# Mutating a nanobody against a prophage protein

The target is a small prophage protein, or possibly one domain of it. The nanobody sits on a mostly helical surface bordered by strands and loops.

Target sequence: MNKKQLAILEKAWDAQISCALKEQALPIIQTKSKIARQLCDDGFLNEVEITHQMVTFKGYEINHHGIAAYCSHLPDDVDIDEMEREMKQ

Starting nanobody: QVQLVESGGGLVQAGGSLRLSCAASGSTFRFIIMGWYRQAPGKQRELVAAIALDGKAYYGDFVKGRFTISRGNAKNTVYLQMNSLSVEDTAVYYCAAFDRPEVHQFEDYWGQGTQVTVSS

The two are predicted to dock like this:
Amino acid sequence: MNKKQLAILEKAWDAQISCALKEQALPIIQTKSKIARQLCDDGFLNEVEITHQMVTFKGYEINHHGIAAYCSHLPDDVDIDEMEREMKQ
Amino acid sequence: QVQLVESGGGLVQAGGSLRLSCAASGSTFRFIIMGWYRQAPGKQRELVAAIALDGKAYYGDFVKGRFTISRGNAKNTVYLQMNSLSVEDTAVYYCAAFDRPEVHQFEDYWGQGTQVTVSS
């Protein structure tokens, strides 16, 4: 996975976390990026439409495959091997 | 059923320290984020600290460097080290965890809360 792909995954991850922490209304990124489209086609992002306060937003949401891919490129002190073993179960 | 179990609350003098612990049971996955919220009487629940699966930590503005969140060695275990406590930190502290939900919604889990009381 190249740096541009990882950057888009990180943005989608950050959006999900910001939404969970109530700092952003929706857990999505809104982009016309062909790289985001390809990540969606490859099964790392979901294309979604969400209606919030009578406005429809289109974008990409990171899924668990995308999270696993993003986290596999983190520094060694992140418990990525443990996460991968749990997912194999 | 997922259960979050908090410990470490209690009474402490102003300027003192407490360490809160939280562990989850009943989940085979790591939560994408775990952390602590607090609620004082007459106030809304507010973020104290959270740590995400990628290791990034988040703090409420009122923390001002006094608190540190960390992950434990055991799966789905977090600690909150609270230093330089003041009377304004008196609240019920809730452990919270957020799972990867179905589309655009989070499944959130909450502990019962642990009372922290700071006396002057």

All structures and binding changes here come from a computational model that judges predicted interfaces, and none is measured. Numbering is sequential along each chain, with no antibody scheme.

At the start, the binder's CDR1 and CDR2 cover target Trp13, Ile17 and Leu21, while its Lys56 forms salt bridges with target Glu10 and Asp14. CDR3 reaches across target Gln16 toward Pro27 and Glu61. Each trial mutates the best design so far, called the parent.

## Trial 1: p.Asp54Ile

In this binder, p.Asp54Ile is predicted to reduce binding sharply. Asp54, in CDR2, lies against target Trp13 and Tyr70 and hydrogen-bonds to both, despite the nearby negative charge of target Asp14. Isoleucine removes that repulsion, but its side chain cannot hydrogen-bond. The variant has no reliable pose, so blaming the lost bonds is an inference.

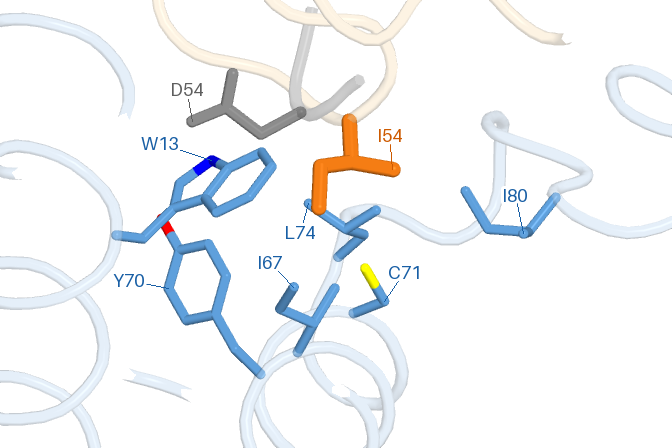
The p.Asp54Ile site near target Trp13 and Tyr70, with the old side chain gray, the new one orange and target residues blue. These views use one predicted model apiece and draw its polar contacts as dashes; the description keeps to bonds found in a majority of the models.

## Trial 2: p.Ala50Phe/p.Asp54Leu

For predicted binding, p.Ala50Phe/p.Asp54Leu is strongly detrimental. Ala50 in CDR2 only grazes target Leu21, and phenylalanine adds considerable bulk there, while leucine removes the carboxylate at 54. The model cannot place this variant with confidence, and the two effects cannot be separated.

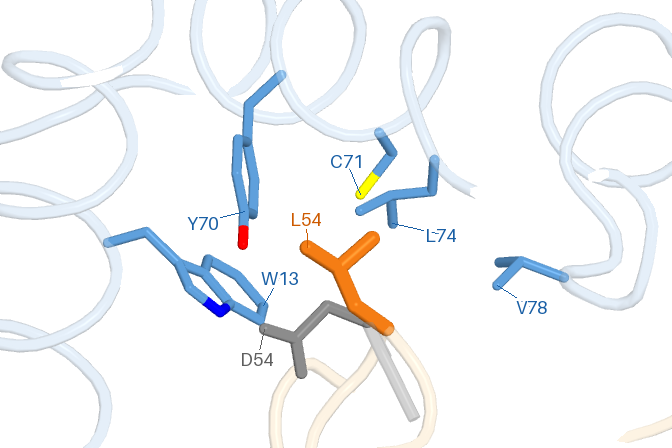
The p.Asp54Leu site, with the variant laid onto the parent's pose, near target Trp13, Tyr70 and Leu74.

## Trial 3: p.Leu53Val/p.Asp54Val

The p.Leu53Val/p.Asp54Val variant is predicted to bind much less strongly. Both CDR2 residues rest on target Trp13 in the parent. Valines shorten the reach of one and remove the polar group of the other, though no dependable pose emerges to show the consequences.

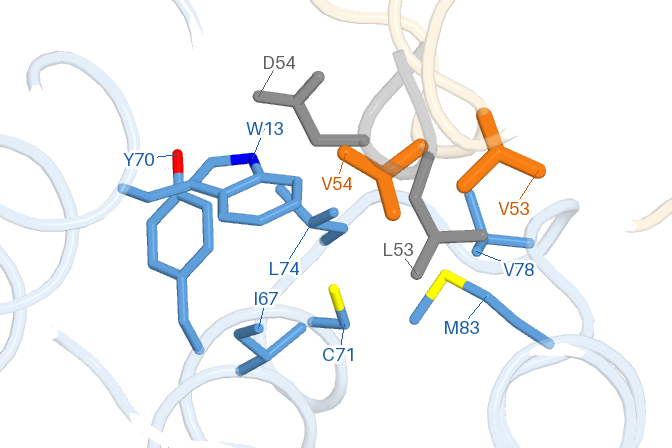
The p.Leu53Val/p.Asp54Val pair beside target Trp13, Tyr70 and Met83.

## Trial 4: p.Thr28Ile/p.Pro101Leu

Here p.Thr28Ile/p.Pro101Leu greatly boosts predicted binding, and the variant becomes the parent. In CDR1, Thr28 brushes target Glu86, whereas Ile28 has no steady partner. In CDR3, Pro101 has none, and Leu101 only just reaches target Lys88.

These contacts explain little, but the pose shifts: binder Ser27 now hydrogen-bonds to target Glu82, and binder Phe29 settles against target Asp77 and Val78. The benefit may therefore be indirect, and neither mutation can be credited alone.

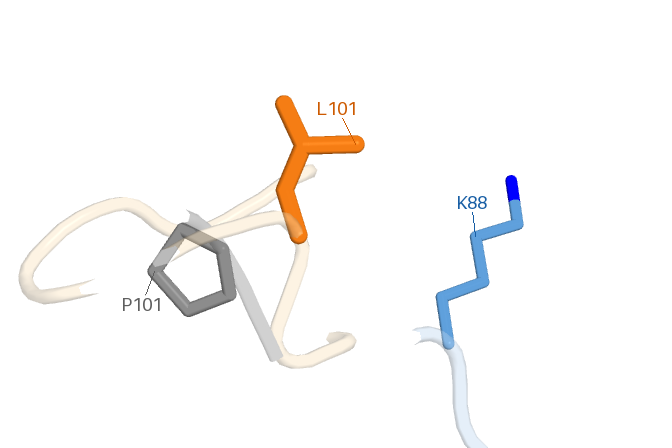
The p.Pro101Leu site with target Lys88.

## Trial 5: p.Ala52Ser/p.Arg100Asn

As far as modelled binding goes, p.Ala52Ser/p.Arg100Asn is highly detrimental. Serine keeps alanine's CDR2 contact with target Ile17. In CDR3, Arg100 touches target Asn63 and hydrogen-bonds to the Ile62 backbone, while the shorter asparagine finds no lasting contact. The pose moves, and binder Ser27 and Phe29 lose target Glu82 and Asp77, respectively. Either mutation could be responsible.

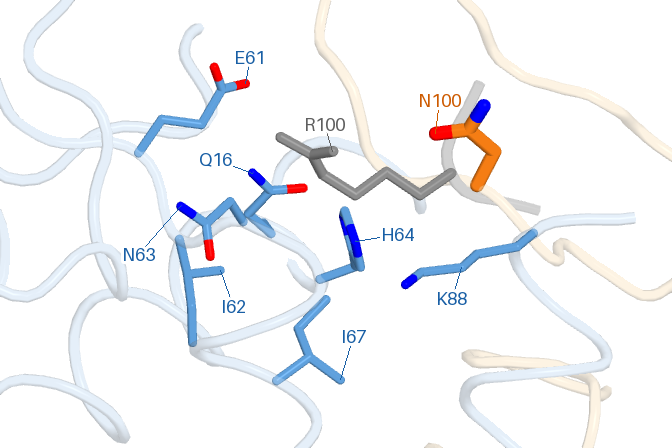
The p.Arg100Asn site near target Gln16, Ile62 and Asn63.

## Trial 6: p.Ile33Leu

The p.Ile33Leu variant is predicted to bind more strongly, and the mutation is carried forward. Both isomers contact target Ile17 and Leu21, but their CDR1 neighbours gain ground: Phe29 reaches target Met83, and Ile32 meets target Gln16. Moving the side-chain branch away from the backbone may let the loop seat better.

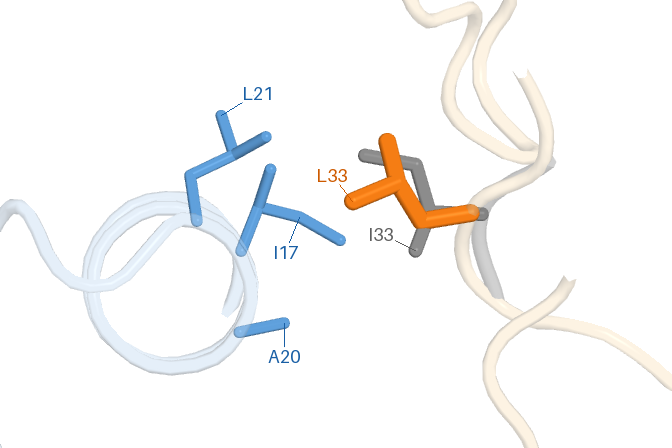
The p.Ile33Leu site beside target Ile17, Ala20 and Leu21.

## Trial 7: p.Leu53Ile/p.Phe98Tyr

In the new parent, p.Leu53Ile/p.Phe98Tyr sharply reduces computed binding. Binder Leu53 nestles among target Trp13, Cys71, Val78 and Met83, and isoleucine keeps only Trp13 and Met83. Binder Phe29, Ile32 and Ala52 also lose contacts, although Asp54 gains target Leu74. Either ring at CDR3 position 98 merely skims target Ala20. A poorer fit at 53 is plausible, but that mutation is not tested alone.

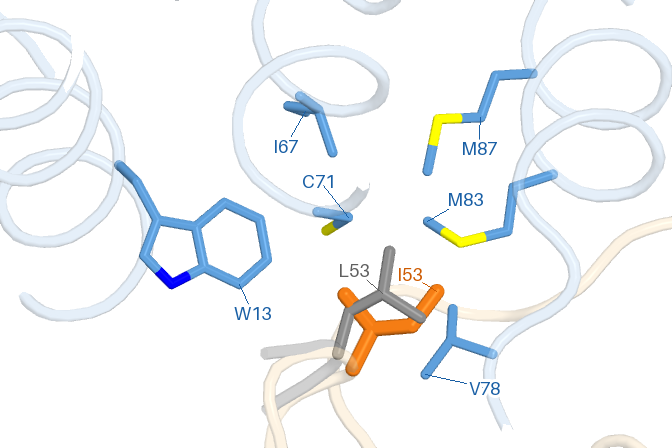
The p.Leu53Ile site among target Trp13, Cys71, Val78 and Met83.

## Trial 8: p.Arg100Phe

For binding the target, p.Arg100Phe is predicted to be detrimental. The ring keeps target Gln16 and adds Ile67, but gives up Asn63 and the hydrogen bond to the Ile62 backbone. Binder Ile32 also loses target Gln16. Hydrophobic contact seems a poor exchange for a hydrogen bond in this rather polar patch.

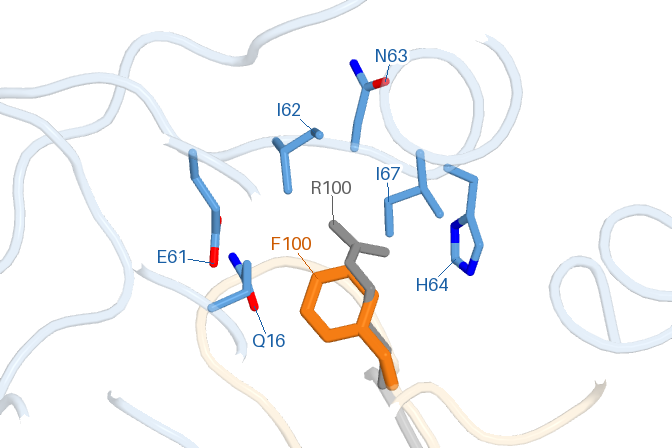
The p.Arg100Phe site near target Gln16, Ile62 and Ile67.

## Trial 9: p.Phe31Leu

The p.Phe31Leu variant is predicted to bind less strongly. Neither side chain touches the target consistently, yet the CDR1 neighbours Ser27, Phe29 and Arg30 lose target Glu82, Val78 and Glu86, respectively, while binder Asp54 picks up target Leu74. The Phe31 ring may help hold the loop in shape.

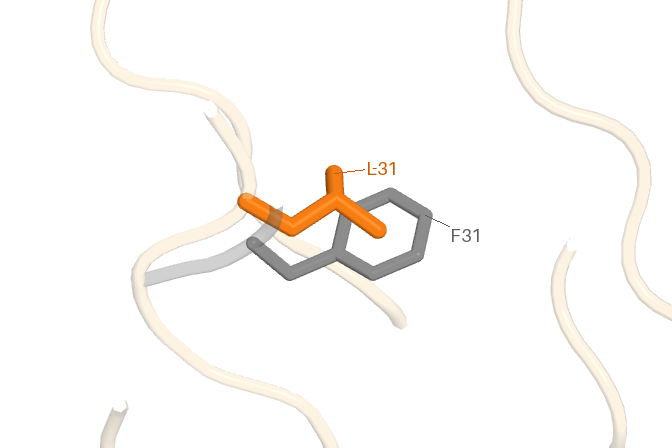
The p.Phe31Leu site, with no target residue close enough to draw.

## Trial 10: p.Phe31Leu/p.Phe98Tyr

In this binder, p.Phe31Leu/p.Phe98Tyr lowers predicted binding. Tyr98 now rests on target Ala20, and binder Arg100 gains a salt bridge to target Glu61. Leu31 still has no steady contact, and CDR1 again loosens, losing its bond to target Glu82 and its Phe29 contacts with target Val78 and Met83. The tyrosine apparently fails to make up for the change at 31.

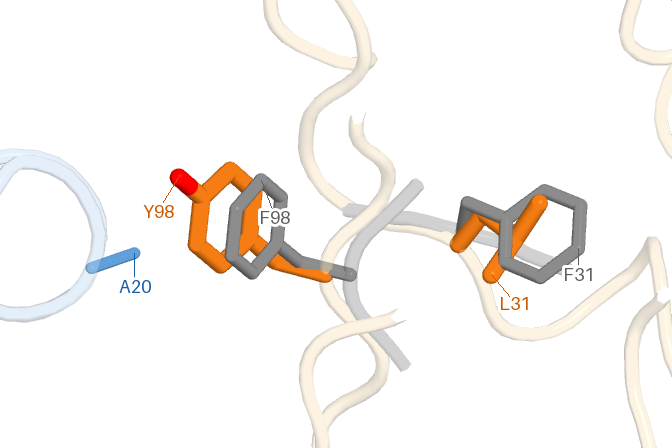
The p.Phe31Leu/p.Phe98Tyr pair with target Ala20.

## Trial 11: p.Arg100Lys

As far as predicted binding goes, p.Arg100Lys is about neutral. Lysine trades the bond to the target's Ile62 backbone for a salt bridge to Glu61, a hydrogen bond to Gln16 and a backbone hydrogen bond to His64. Binder Ser27, Phe29 and Ile32 each give up an interaction, which may offset those gains. The parent stays.

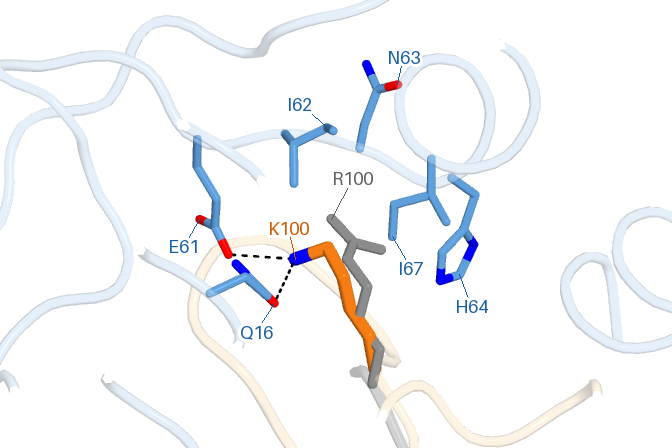
The p.Arg100Lys site near target Gln16, Glu61 and His64.

## Trial 12: p.Arg100Ser

The p.Arg100Ser variant is expected to bind about as strongly as the parent, which is kept. Serine loses target Ile62 and Asn63 but hydrogen-bonds to Gln16 and, through its own backbone, to His64. Binder Glu102 also engages target Asn63 and His64. Neither length nor positive charge seems essential at 100 when other polar contacts form.

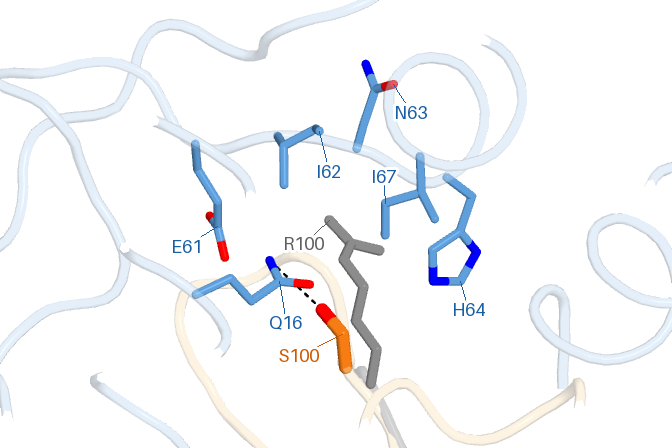
The p.Arg100Ser site near target Gln16, Asn63 and His64.

## Trial 13: p.Arg100Phe/p.Glu102Ala

Here p.Arg100Phe/p.Glu102Ala reduces modelled binding. Phe100 lies against target Gln16 and Glu61 without arginine's hydrogen bond, and binder Phe29 loses target Met83. CDR3 position 102 only grazes target Glu61 before and after, so removing its charge apparently offers too little to compensate.

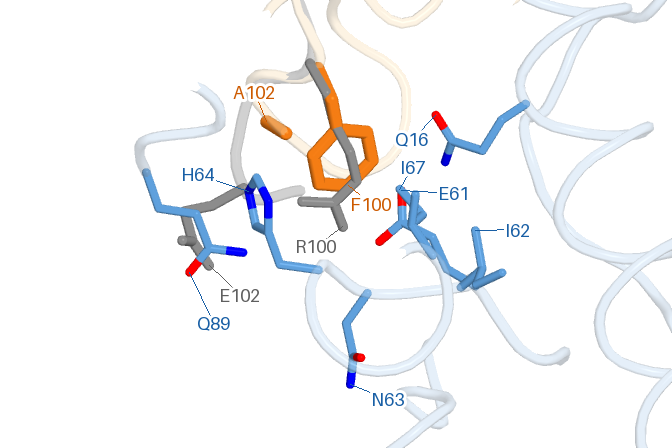
The p.Arg100Phe/p.Glu102Ala pair near target Gln16, Glu61 and Asn63.

## Trial 14: p.Arg100Phe/p.Gln105Ile

For computed binding, p.Arg100Phe/p.Gln105Ile is detrimental. The ring now contacts target Ile62, Asn63 and Ile67, again without a hydrogen bond. Neither residue at CDR3 position 105 holds a steady target contact, and the outcome resembles that of phenylalanine alone.

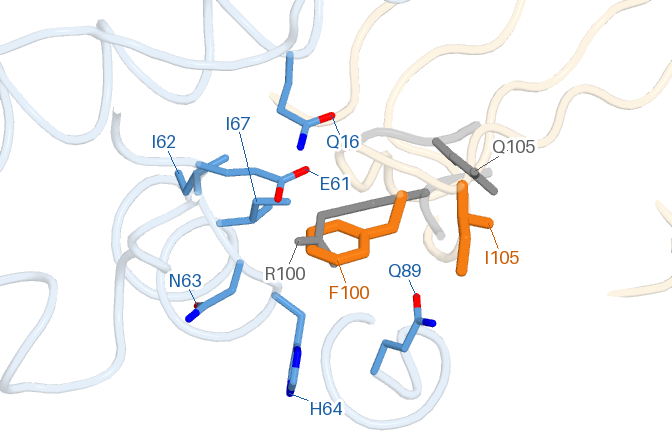
The p.Arg100Phe/p.Gln105Ile pair with target Ile62, Asn63 and Ile67.

## Trial 15: p.Leu33Ile/p.Arg100Lys

The p.Leu33Ile/p.Arg100Lys variant is expected to bind less strongly. Lysine again swaps target Ile62 for bonds to Gln16 and Glu61, and Ile33 still covers target Ile17 and Leu21. The CDR1 contacts gained in trial 6 disappear, but they also do so with lysine alone, so they cannot explain the difference. Since lysine alone is about neutral, the reversion at 33 is the likely cost.

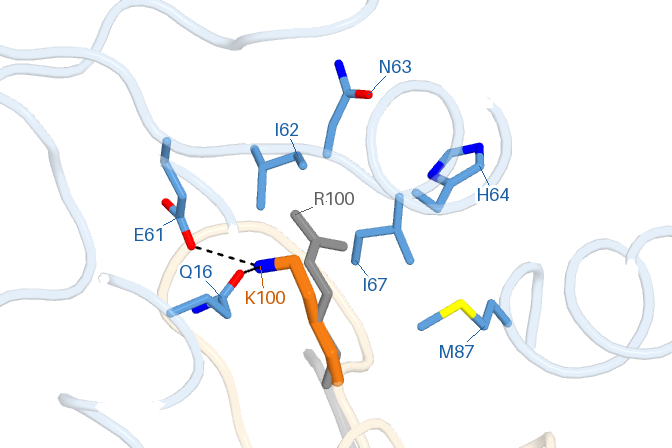
The p.Arg100Lys site in this variant, near target Gln16, Glu61 and Ile67.

## Trial 16: p.Asp54Tyr

In this binder, p.Asp54Tyr is predicted to reduce binding greatly. Tyrosine stays against target Trp13 and Tyr70 and replaces the repulsion from Asp14 with a hydrogen bond. Binder Tyr58, Arg100 and His104 gain polar interactions too. However, the hydrogen bonds to target Trp13 and Tyr70 vanish, as does the salt bridge from binder Lys56 to target Glu10. Those interactions appear to outweigh all the new ones.

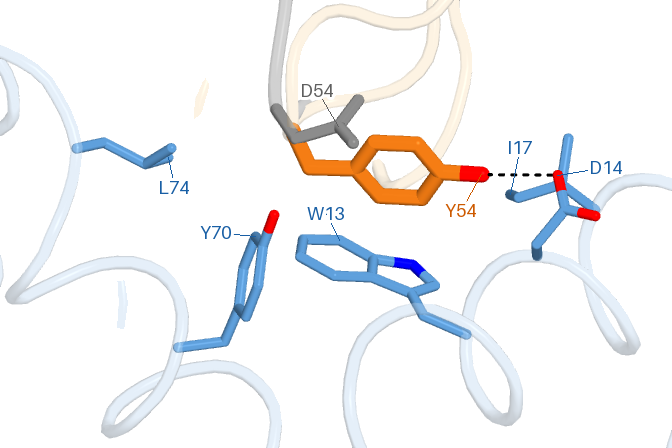
The p.Asp54Tyr site beside target Trp13, Asp14 and Tyr70.

## The final design and what this target wants

The best design is p.Thr28Ile/p.Ile33Leu/p.Pro101Leu, from trial 6. Its interface is confidently modelled, and its predicted binding is far better than that of the starting nanobody.

Final sequence: QVQLVESGGGLVQAGGSLRLSCAASGSIFRFILMGWYRQAPGKQRELVAAIALDGKAYYGDFVKGRFTISRGNAKNTVYLQMNSLSVEDTAVYYCAAFDRLEVHQFEDYWGQGTQVTVSS

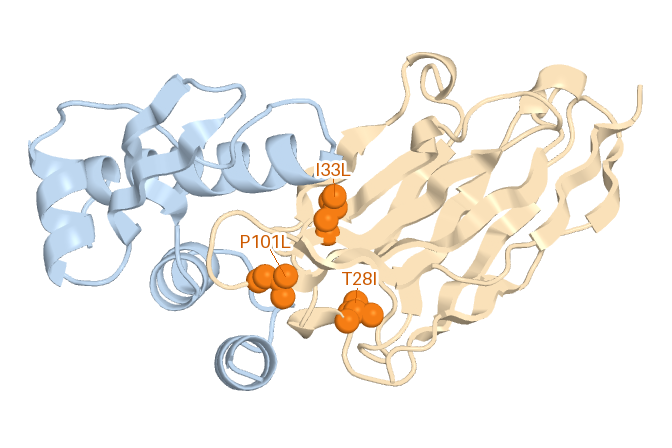
The final complex, with the target pale blue, the binder pale orange and the side chains of p.Thr28Ile/p.Ile33Leu/p.Pro101Leu as orange spheres.

The predictions favor hydrophobic cover over target Trp13, Ile17 and Leu21, supplied by binder Ile32, Leu33, Ala52, Leu53 and Tyr58. Leucine does better than isoleucine at 33, and possibly at 53, where the evidence comes only from paired mutations. Alongside, they favor binder Asp54, hydrogen-bonded to target Trp13 and Tyr70. The binder's Lys56 salt bridges and its His104 and Phe106 contacts extend the interface, but these positions are untested.

At binder position 100, the model prefers a residue that actually makes a hydrogen bond to the target, as arginine, lysine and serine do. It also favors Ile28 and Leu101 as a pair, and keeping Phe31, perhaps because they help seat CDR1 against target Val78, Glu82 and Met83.

The predictions argue against aliphatic residues or tyrosine at 54, phenylalanine at 100, and assuming that a residue is free to change because it does not touch the target.